Editing a minibinder against an amino-acid acetyltransferase

Target, an amino-acid acetyltransferase from Oxalobacteraceae: MATIRQATTADLPEIGQILENAGLPFSDIGPSHLPDFLVVEKDSAVVGCVGIERYGRDALLRSLAVDASRQGVGQGRHLVEAIEAHARQSGIARLFLLTTSASGFFEDHGYRAIAREDAPEALRHSTQFSKFCPASAVCMEKDLTQATKAGE

Starting binder, 92 residues: MSIIEELVKKVEKPKDILDVLEAALKAARKDEKRREEAVKILEYLIERAKEKGFSSLIVWYVLQFRYYIKKGEYEDAKDALEKIREAIKEEE

Here is the predicted structure of the unmutated complex.
Amino acid sequence: MATIRQATTADLPEIGQILENAGLPFSDIGPSHLPDFLVVEKDSAVVGCVGIERYGRDALLRSLAVDASRQGVGQGRHLVEAIEAHARQSGIARLFLLTTSASGFFEDHGYRAIAREDAPEALRHSTQFSKFCPASAVCMEKDLTQATKAGE
Amino acid sequence: MSIIEELVKKVEKPKDILDVLEAALKAARKDEKRREEAVKILEYLIERAKEKGFSSLIVWYVLQFRYYIKKGEYEDAKDALEKIREAIKEEE
């Protein structure tokens, strides 16, 4: 059974290994990030993670990765749903992200592509925007204050 | 490299890590071959630290140290080493 829970300091080495294996930035993560990070645990092992970085009422979704040996559309979907719930509970109005290969996945979750210059100034100066992500990554956003339409 | 490997086998307490890290940094700065060898030894050190039950925070910063050595970013590696030193002191 897979369980999603808040990350703790004990999870840092496994988070680092998952992100490194996925080719995603991890060198800037530390204990202060963990209140906004979630992990998915299966068979007593951490098999995926996701987090947000807060910029006022905006946040950057980052570090979404699932261990390839446990990979399934459901695990990534569950992590995105969980981090969105976490963000709403934390007062976040809008989520943003950068992706090179998963824009279709995020579109299925209600994100839409935007021009990078249309992202909030604080996010544009973030380490993820300015240093870690390639210029080819697509910037996407989702408004968390709108109810998801049922059965459309 | 066998000398650094022998140091890793002697790691019993967290503070024993510091000698390995300083030796790895010194070796990595010499050339690319030694940097690659240092990275392999640091991977062994990480497994040793897990085996000995060192705190996840210490293991995490050693992972960051190895990452920076692998990229040749020695100022950042040195910063990670200082975080390891501080974490060891606070756990004593």
């Amino acid at each position: 059974m897979a369980t999603i829970r808040q990350a703790t300091t004990a999870d840092l080495p496994e988070i680092g290994q998952i992100l490194e294996n996925a080719g995603l930035p991890f060198s800037d993560i530390g204990p202060s990030h963990l209140p906004d990070f979630l992990v998915v645990e299966k068979d007593s092992a951490v098999v995926g993670c996701v987090g947000i970085e807060r910029y006022g009422r905006d946040a950057l979704l980052r570090s979404l990765a699932v261990d390839a040996s446990r990979q399934g559309v459901g695990q990534g979907r569950h992590l995105v749903e969980a981090i969105e719930a976490h963000a709403r509970q934390s007062g976040i109005a809008r989520l943003f992200l950068l992706t090179t290969s998963a824009s279709g996945f995020f579109e299925d979750h209600g994100y839409r592509a935007i021009a990078r210059e249309d992202a909030p100034e604080a996010l544009r100066h973030s380490t993820q925007f300015s240093k870690f992500c390639p210029a080819s990554a697509v910037c996407m956003e989702k408004d968390l204050t709108q109810a998801t339409k049922a059965g459309e | 490299m066998s000398i650094i490997e022998e140091l890793v086998k002697k790691v019993e307490k967290p503070k024993d890590i510091l000698d390995v890290l300083e030796a790895a940094l010194k070796a990595a700065r010499k050339d690319e071959k030694r940097r690659e060898e240092a990275v392999k030894i640091l991977e062994y050190l990480i497994e040793r630290a897990k085996e000995k039950g060192f705190s996840s925070l210490i293991v995490w910063y050693v992972l960051q140290f190895r990452y920076y050595i692998k990229k040749g970013e020695y100022e950042d590696a040195k910063d990670a080493l200082e975080k390891i030193r501080e974490a060891i002191k606070e756990e004593e």

The site on the target combines a helical stretch, including Thr9, Ala10, Leu12, Pro13, Gly16, Gln17 and Glu20, with the loop from Phe26 to Ile29 and nearby Pro31. The binder meets it with its fourth helix. All structures and changes in binding here are predictions, not measurements. Each trial makes one edit to the binder and is compared with the reference, the best design so far.

Trial 1. Problem: Binder Trp60 packs against target Leu12, Gly16, Phe26 and Ile29, and hydrogen-bonds to the Ile29 backbone. What does p.Trp60Phe do? Solution: Predicted binding is greatly improved, and the edit enters the reference. Phe60 gives up the hydrogen bond but keeps the packing and adds target Pro13. Binder Gln64 gains a hydrogen bond to the Phe26 backbone and packs against Phe26 and Ser27. The smaller, nonpolar ring probably fits this largely hydrophobic hollow more easily, letting the helix settle against the loop.

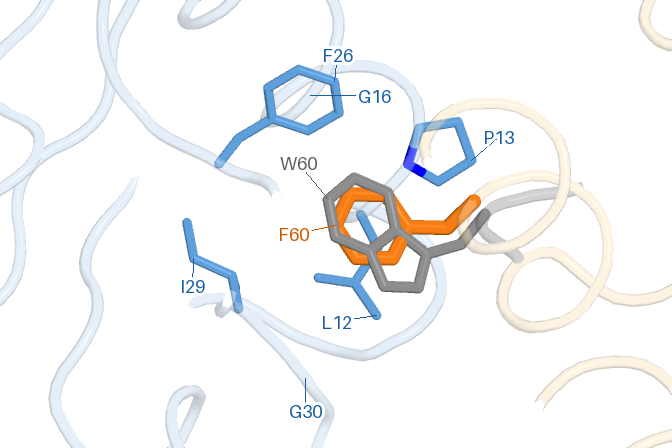
The p.Trp60Phe edit, with the old side chain gray, the new one orange, and target Leu12, Pro13, Gly16, Phe26, Ile29 and Gly30 blue. Only one of the repeated predictions is pictured each time, with dashes for its possible hydrogen bonds; some don't hold up in repeat predictions, and the text doesn't count them.

Trial 2. Problem: Binder Leu57 rests against target Pro31. How does p.Leu57Tyr fare? Solution: It is strongly disfavored by the calculation. Tyr57 touches both Thr9 and Pro31 of the target, but binder Tyr67 loses its packing on Ser27. The bulky ring may shift the helix, so that a local gain costs contact farther along.

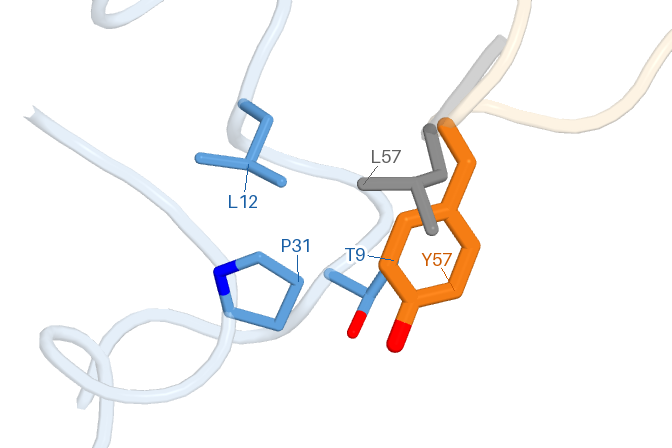
The p.Leu57Tyr edit beside target Thr9, Leu12 and Pro31.

Trial 3. Problem: Binder Ser56 lies against target Ala10 and Pro13. What follows from p.Ser56Leu? Solution: The design scores below the reference. Leu56 has the same partners, while binder Phe60 loses contact with target Gly16. There seems to be little room here, and a longer side chain may prop the helices apart.

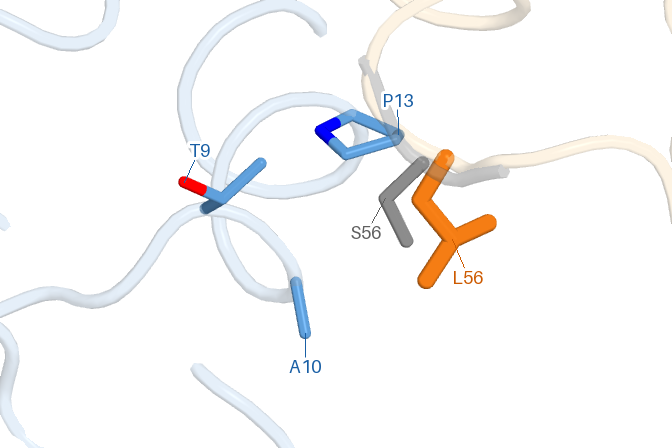
The p.Ser56Leu edit beside target Thr9, Ala10 and Pro13.

Trial 4. Problem: Binder Arg66 forms a salt bridge with target Glu20. What is the effect of p.Arg66Tyr? Solution: The variant is expected to be a much weaker binder. Tyr66 only grazes Glu20, which now pairs with binder Lys70. A neutral ring cannot supply arginine's charge, and the substitute bridge apparently does not make up the loss.

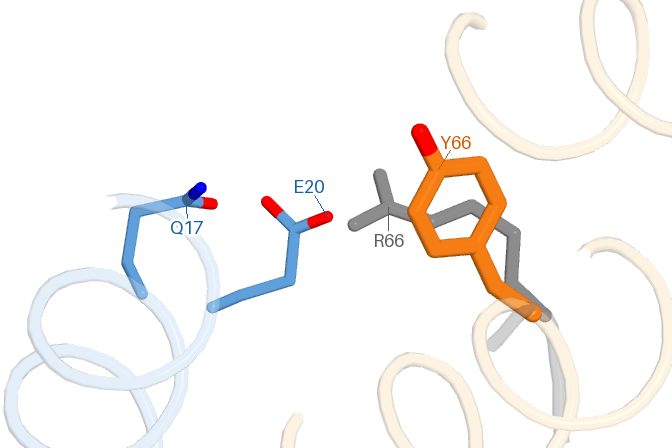
The p.Arg66Tyr edit near target Gln17 and Glu20.

Trial 5. Problem: Binder Val59 packs against target Pro13. How does p.Val59Arg compare? Solution: Predicted binding is essentially unchanged, so the reference keeps valine. Arg59 also packs on Pro13. The hydrocarbon part of its flexible side chain can plausibly stand in for valine while the charged tip stays in solvent.

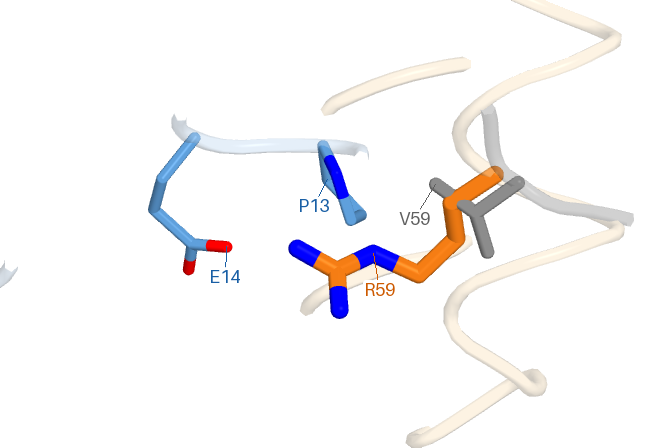
The p.Val59Arg edit near target Pro13 and Glu14.

Trial 6. Problem: With binder Arg66 paired to target Glu20, what does p.Arg66Thr do? Solution: It comes out behind in the prediction. Thr66 makes no lasting contact with the target, and binder Lys70 again bridges to Glu20. Threonine is short and uncharged, so the lost arginine pairing is the likely cost.

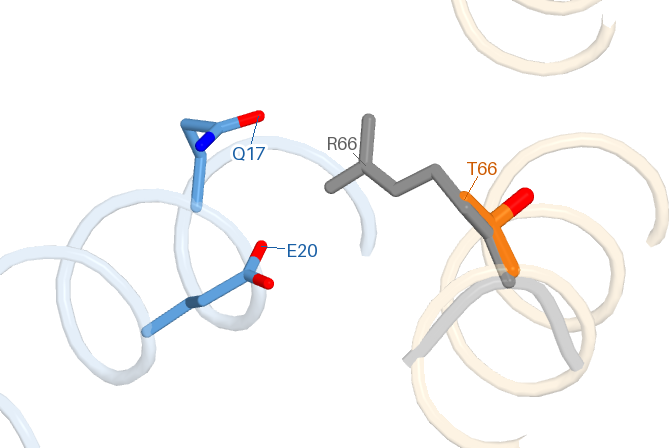
The p.Arg66Thr edit near target Gln17 and Glu20.

Trial 7. Problem: Binder Val59 has target Pro13 as its partner. What happens with p.Val59Phe? Solution: Predicted binding is reduced. Phe59 still packs on Pro13, and binder Lys70 gains a salt bridge with target Glu20, so the contacts do not explain the drop. A broad, rigid ring may be harder to accommodate than valine or flexible arginine.

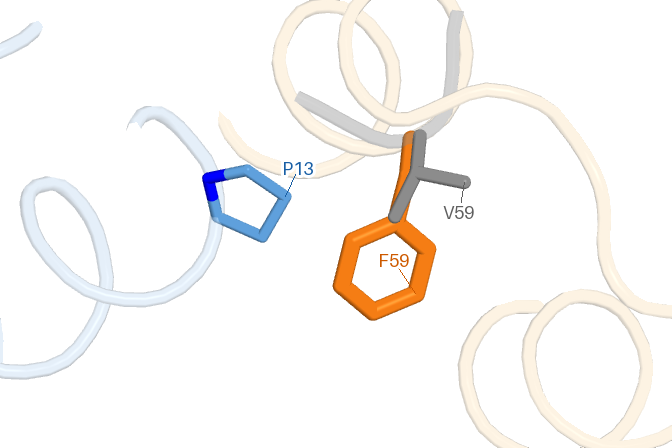
The p.Val59Phe edit beside target Pro13.

Trial 8. Problem: Binder Phe60 contacts target Leu12, Pro13, Gly16, Phe26 and Ile29. How does p.Phe60Leu fare? Solution: It scores about level with the reference, which keeps phenylalanine. Leu60 packs only on Leu12, while binder Ser56 picks up target Thr9. That so much lost contact costs so little suggests that a nonpolar group of moderate size matters more here than an aromatic ring.

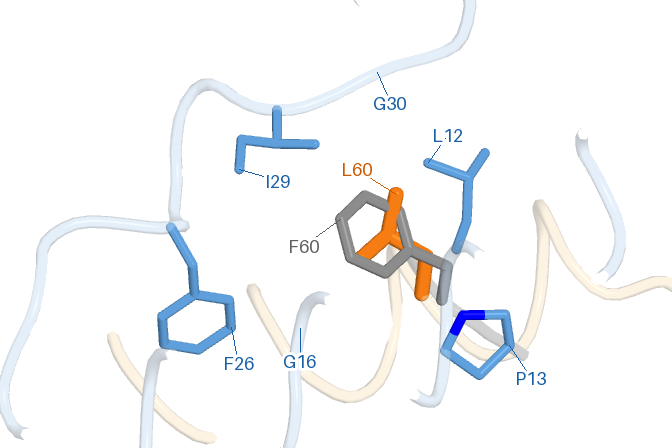
The p.Phe60Leu edit among target Leu12, Pro13, Gly16, Phe26, Ile29 and Gly30.

Trial 9. Problem: Binder Arg66 holds its salt bridge to target Glu20. What follows from p.Arg66Glu? Solution: The design falls far behind in the prediction. Glu66 sits close to Glu20, probably replacing attraction with repulsion between like charges. Binder Lys70 pairs with Glu20, but as with tyrosine and threonine at position 66, this does not rescue the design.

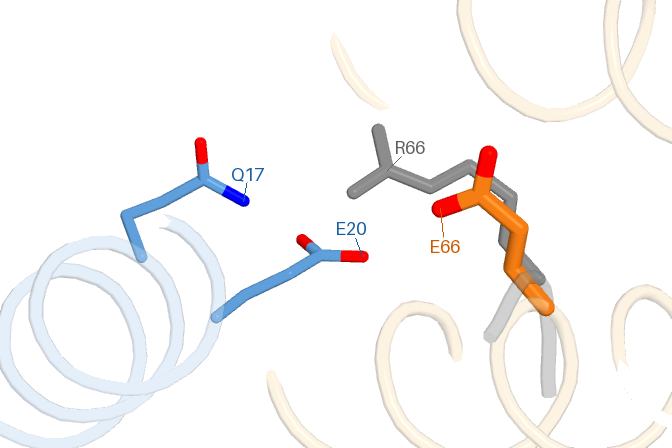
The p.Arg66Glu edit near target Gln17 and Glu20.

Trial 10. Problem: Binder Ala80, in the fifth helix, has no persistent contact with the target. What does p.Ala80Lys do? Solution: It is favored by the calculation and joins Phe60 in the reference. Lys80 only brushes target Ser27, too little to explain the gain. Its positive charge might suit a loop that carries Asp28, but no salt bridge is seen.

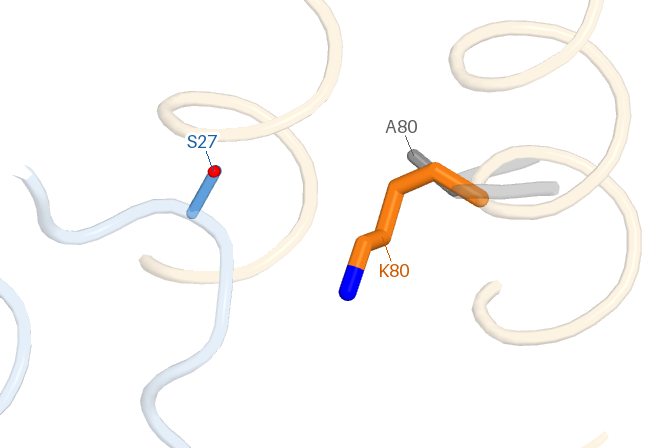
The p.Ala80Lys edit near target Ser27.

Trial 11. Problem: Binder Ser56 contacts target Ala10 and Pro13. What is the effect of p.Ser56Pro? Solution: The prediction hardly moves, and serine stays. Pro56 keeps both contacts. Proline is compact, unlike leucine, and is often tolerated near the start of a helix, which may be why it fits.

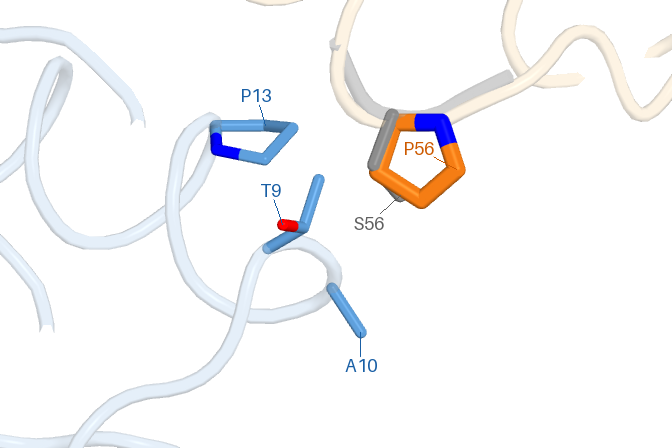
The p.Ser56Pro edit beside target Thr9, Ala10 and Pro13.

Trial 12. Problem: Binder Phe60 sits among target Leu12, Pro13, Gly16, Phe26 and Ile29. How does p.Phe60His compare? Solution: It is expected to be a weaker binder. His60 hydrogen-bonds to the backbone of Leu12 and Ile29, but packs only on Leu12 and Pro13, and binder Tyr68 loses its hydrogen bond to the Ser27 backbone. Since leucine also sheds packing without a penalty, polarity is the likelier cause: the new bonds may not repay the cost of taking histidine out of water.

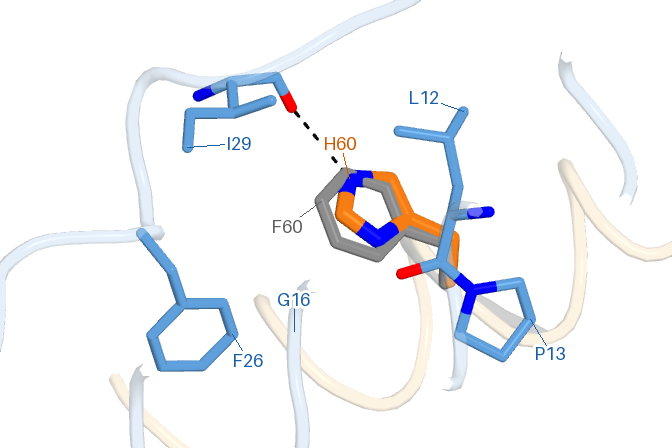
The p.Phe60His edit among target Leu12, Pro13, Gly16, Phe26 and Ile29.

Trial 13. Problem: In the current reference, binder Leu63 packs against target Phe26. What happens with p.Leu63Met? Solution: The design scores above the reference and replaces it, carrying Met63 along with Phe60 and Lys80. Met63 trades Phe26 for Pro13, Gly16 and Gln17. Its unbranched, flexible side chain can probably lie along the target helix, where glycine's lack of a side chain leaves room.

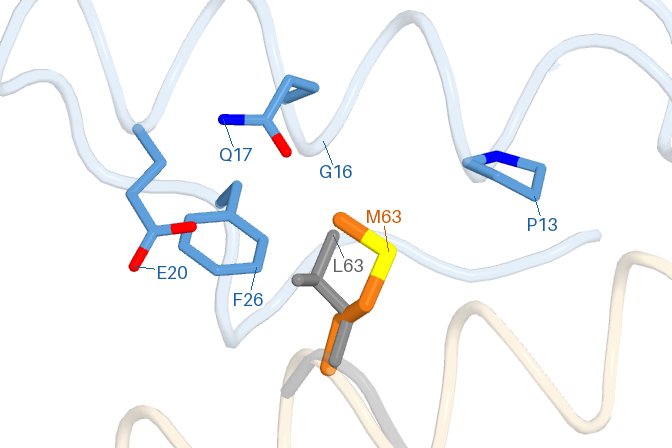
The p.Leu63Met edit among target Pro13, Gly16, Gln17, Glu20 and Phe26.

Trial 14. Problem: Binder Tyr67 packs against target Phe26 and Ser27. What does p.Tyr67His do? Solution: The calculation shows no clear preference, and tyrosine is retained. His67 keeps Phe26 but loses Ser27. A smaller ring appears sufficient, and the Ser27 contact from this position may contribute little by itself.

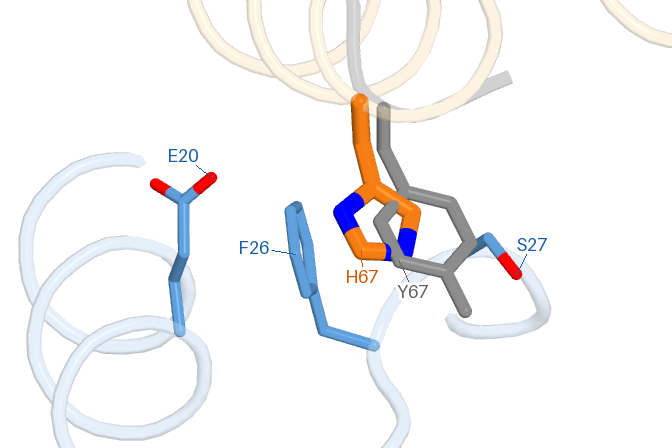
The p.Tyr67His edit near target Glu20, Phe26 and Ser27.

Trial 15. Problem: Binder Val59 still rests on target Pro13. How does p.Val59Ile fare? Solution: The two designs come out about even in the prediction, so valine remains. Ile59 makes the same contact. Isoleucine keeps valine's branched shape, and its extra carbon seems to find nothing further to cover.

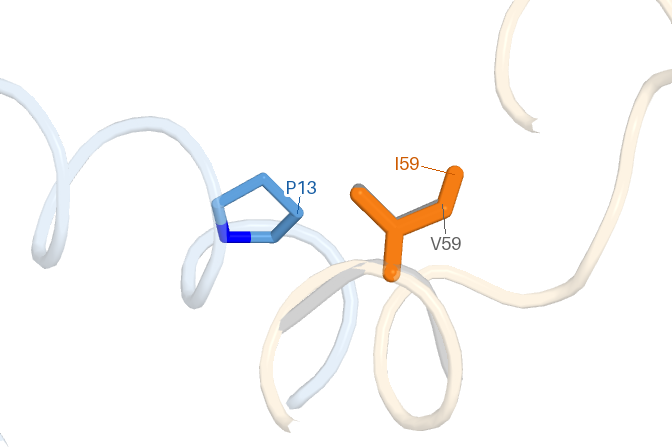
The p.Val59Ile edit beside target Pro13.

Trial 16. Problem: Binder Ser56 touches target Ala10 and Pro13 in a reference that now includes Met63. What does p.Ser56Pro do in this setting? Solution: Predicted binding is again about the same, and the edit is not kept. Pro56 preserves both contacts, although binder Leu57 loses target Thr9. The repeat supports the idea that a compact residue is enough here.

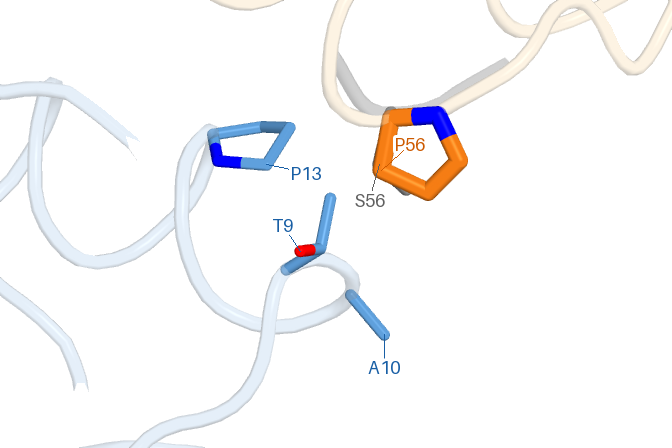
The p.Ser56Pro edit beside target Thr9, Ala10 and Pro13.

Trial 17. Problem: Binder Ala38, in the third helix, makes no regular contact with the target. What follows from p.Ala38Val? Solution: The variant scores much like the reference, which stays as it is. Val38 does not engage the target either, so this modest increase in size probably leaves the interface undisturbed.

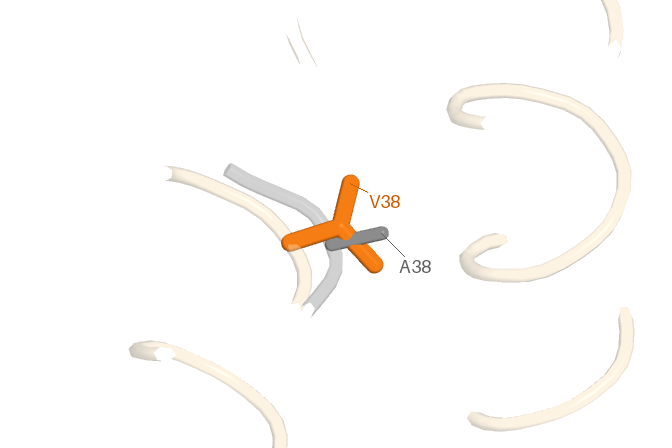
The p.Ala38Val edit, with no target residue close enough to be drawn.

Trial 18. Problem: Binder Leu57 now packs against target Thr9 and Pro31. What is the effect of p.Leu57Ala? Solution: It is disfavored by the calculation. Ala57 loses Pro31 and scarcely reaches Thr9. Together with the tyrosine result, this suggests a space that a methyl group underfills and a large ring crowds.

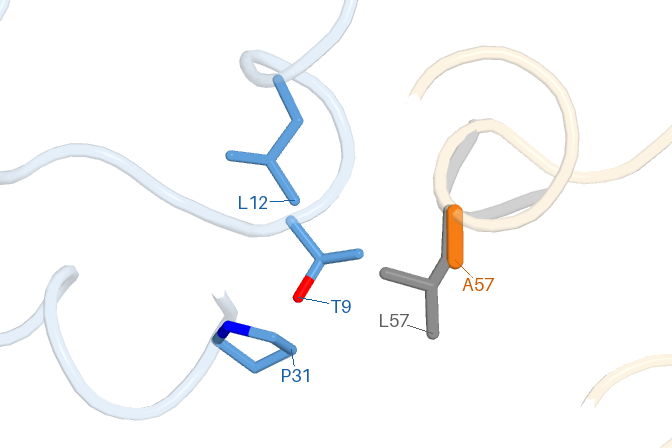
The p.Leu57Ala edit beside target Thr9, Leu12 and Pro31.

The best design carries p.Trp60Phe, p.Leu63Met and p.Ala80Lys. It scores far above the starting binder, and its interface is predicted with confidence.

Final binder: MSIIEELVKKVEKPKDILDVLEAALKAARKDEKRREEAVKILEYLIERAKEKGFSSLIVFYVMQFRYYIKKGEYEDAKDKLEKIREAIKEEE

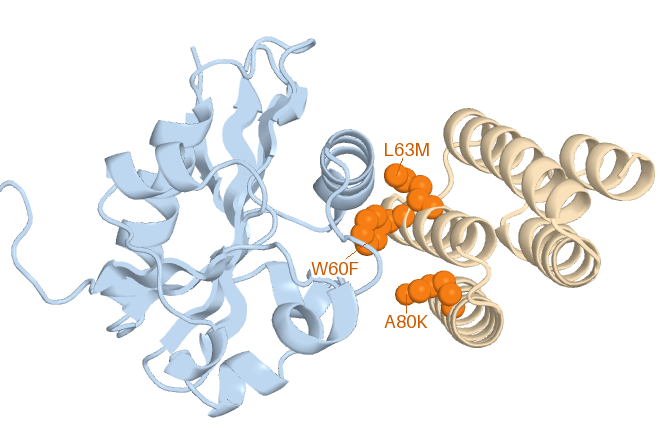
The whole final complex, with the target pale blue, the binder pale orange, and the side chains that differ from the start as orange spheres.

For this target, the predictions favor a binder helix with well-fitted nonpolar side chains and a positive charge facing target Glu20. Binder position 60, between the target's helix and loop, is best served by phenylalanine, with leucine about equal. Bulky tryptophan and polar histidine do less well despite their hydrogen bonds. At position 63, methionine is preferred to leucine and lies along target Pro13, Gly16 and Gln17. Position 57 favors leucine against Thr9 and Pro31, and position 66 favors arginine paired with Glu20.

Along the target loop, binder Gln64 and Tyr68 hydrogen-bond to the backbone, though no edit tests them directly, and position 67 accepts tyrosine or histidine against Phe26. Position 56 suits compact serine or proline, while position 59 tolerates valine, isoleucine or arginine. Lysine is favored over alanine at position 80, for reasons that remain unclear.

The predictions argue against leucine at binder position 56, tyrosine or alanine at 57, phenylalanine at 59, and neutral or acidic replacements at 66. They reward a side chain whose size and chemistry match its surroundings more reliably than one that simply adds contacts.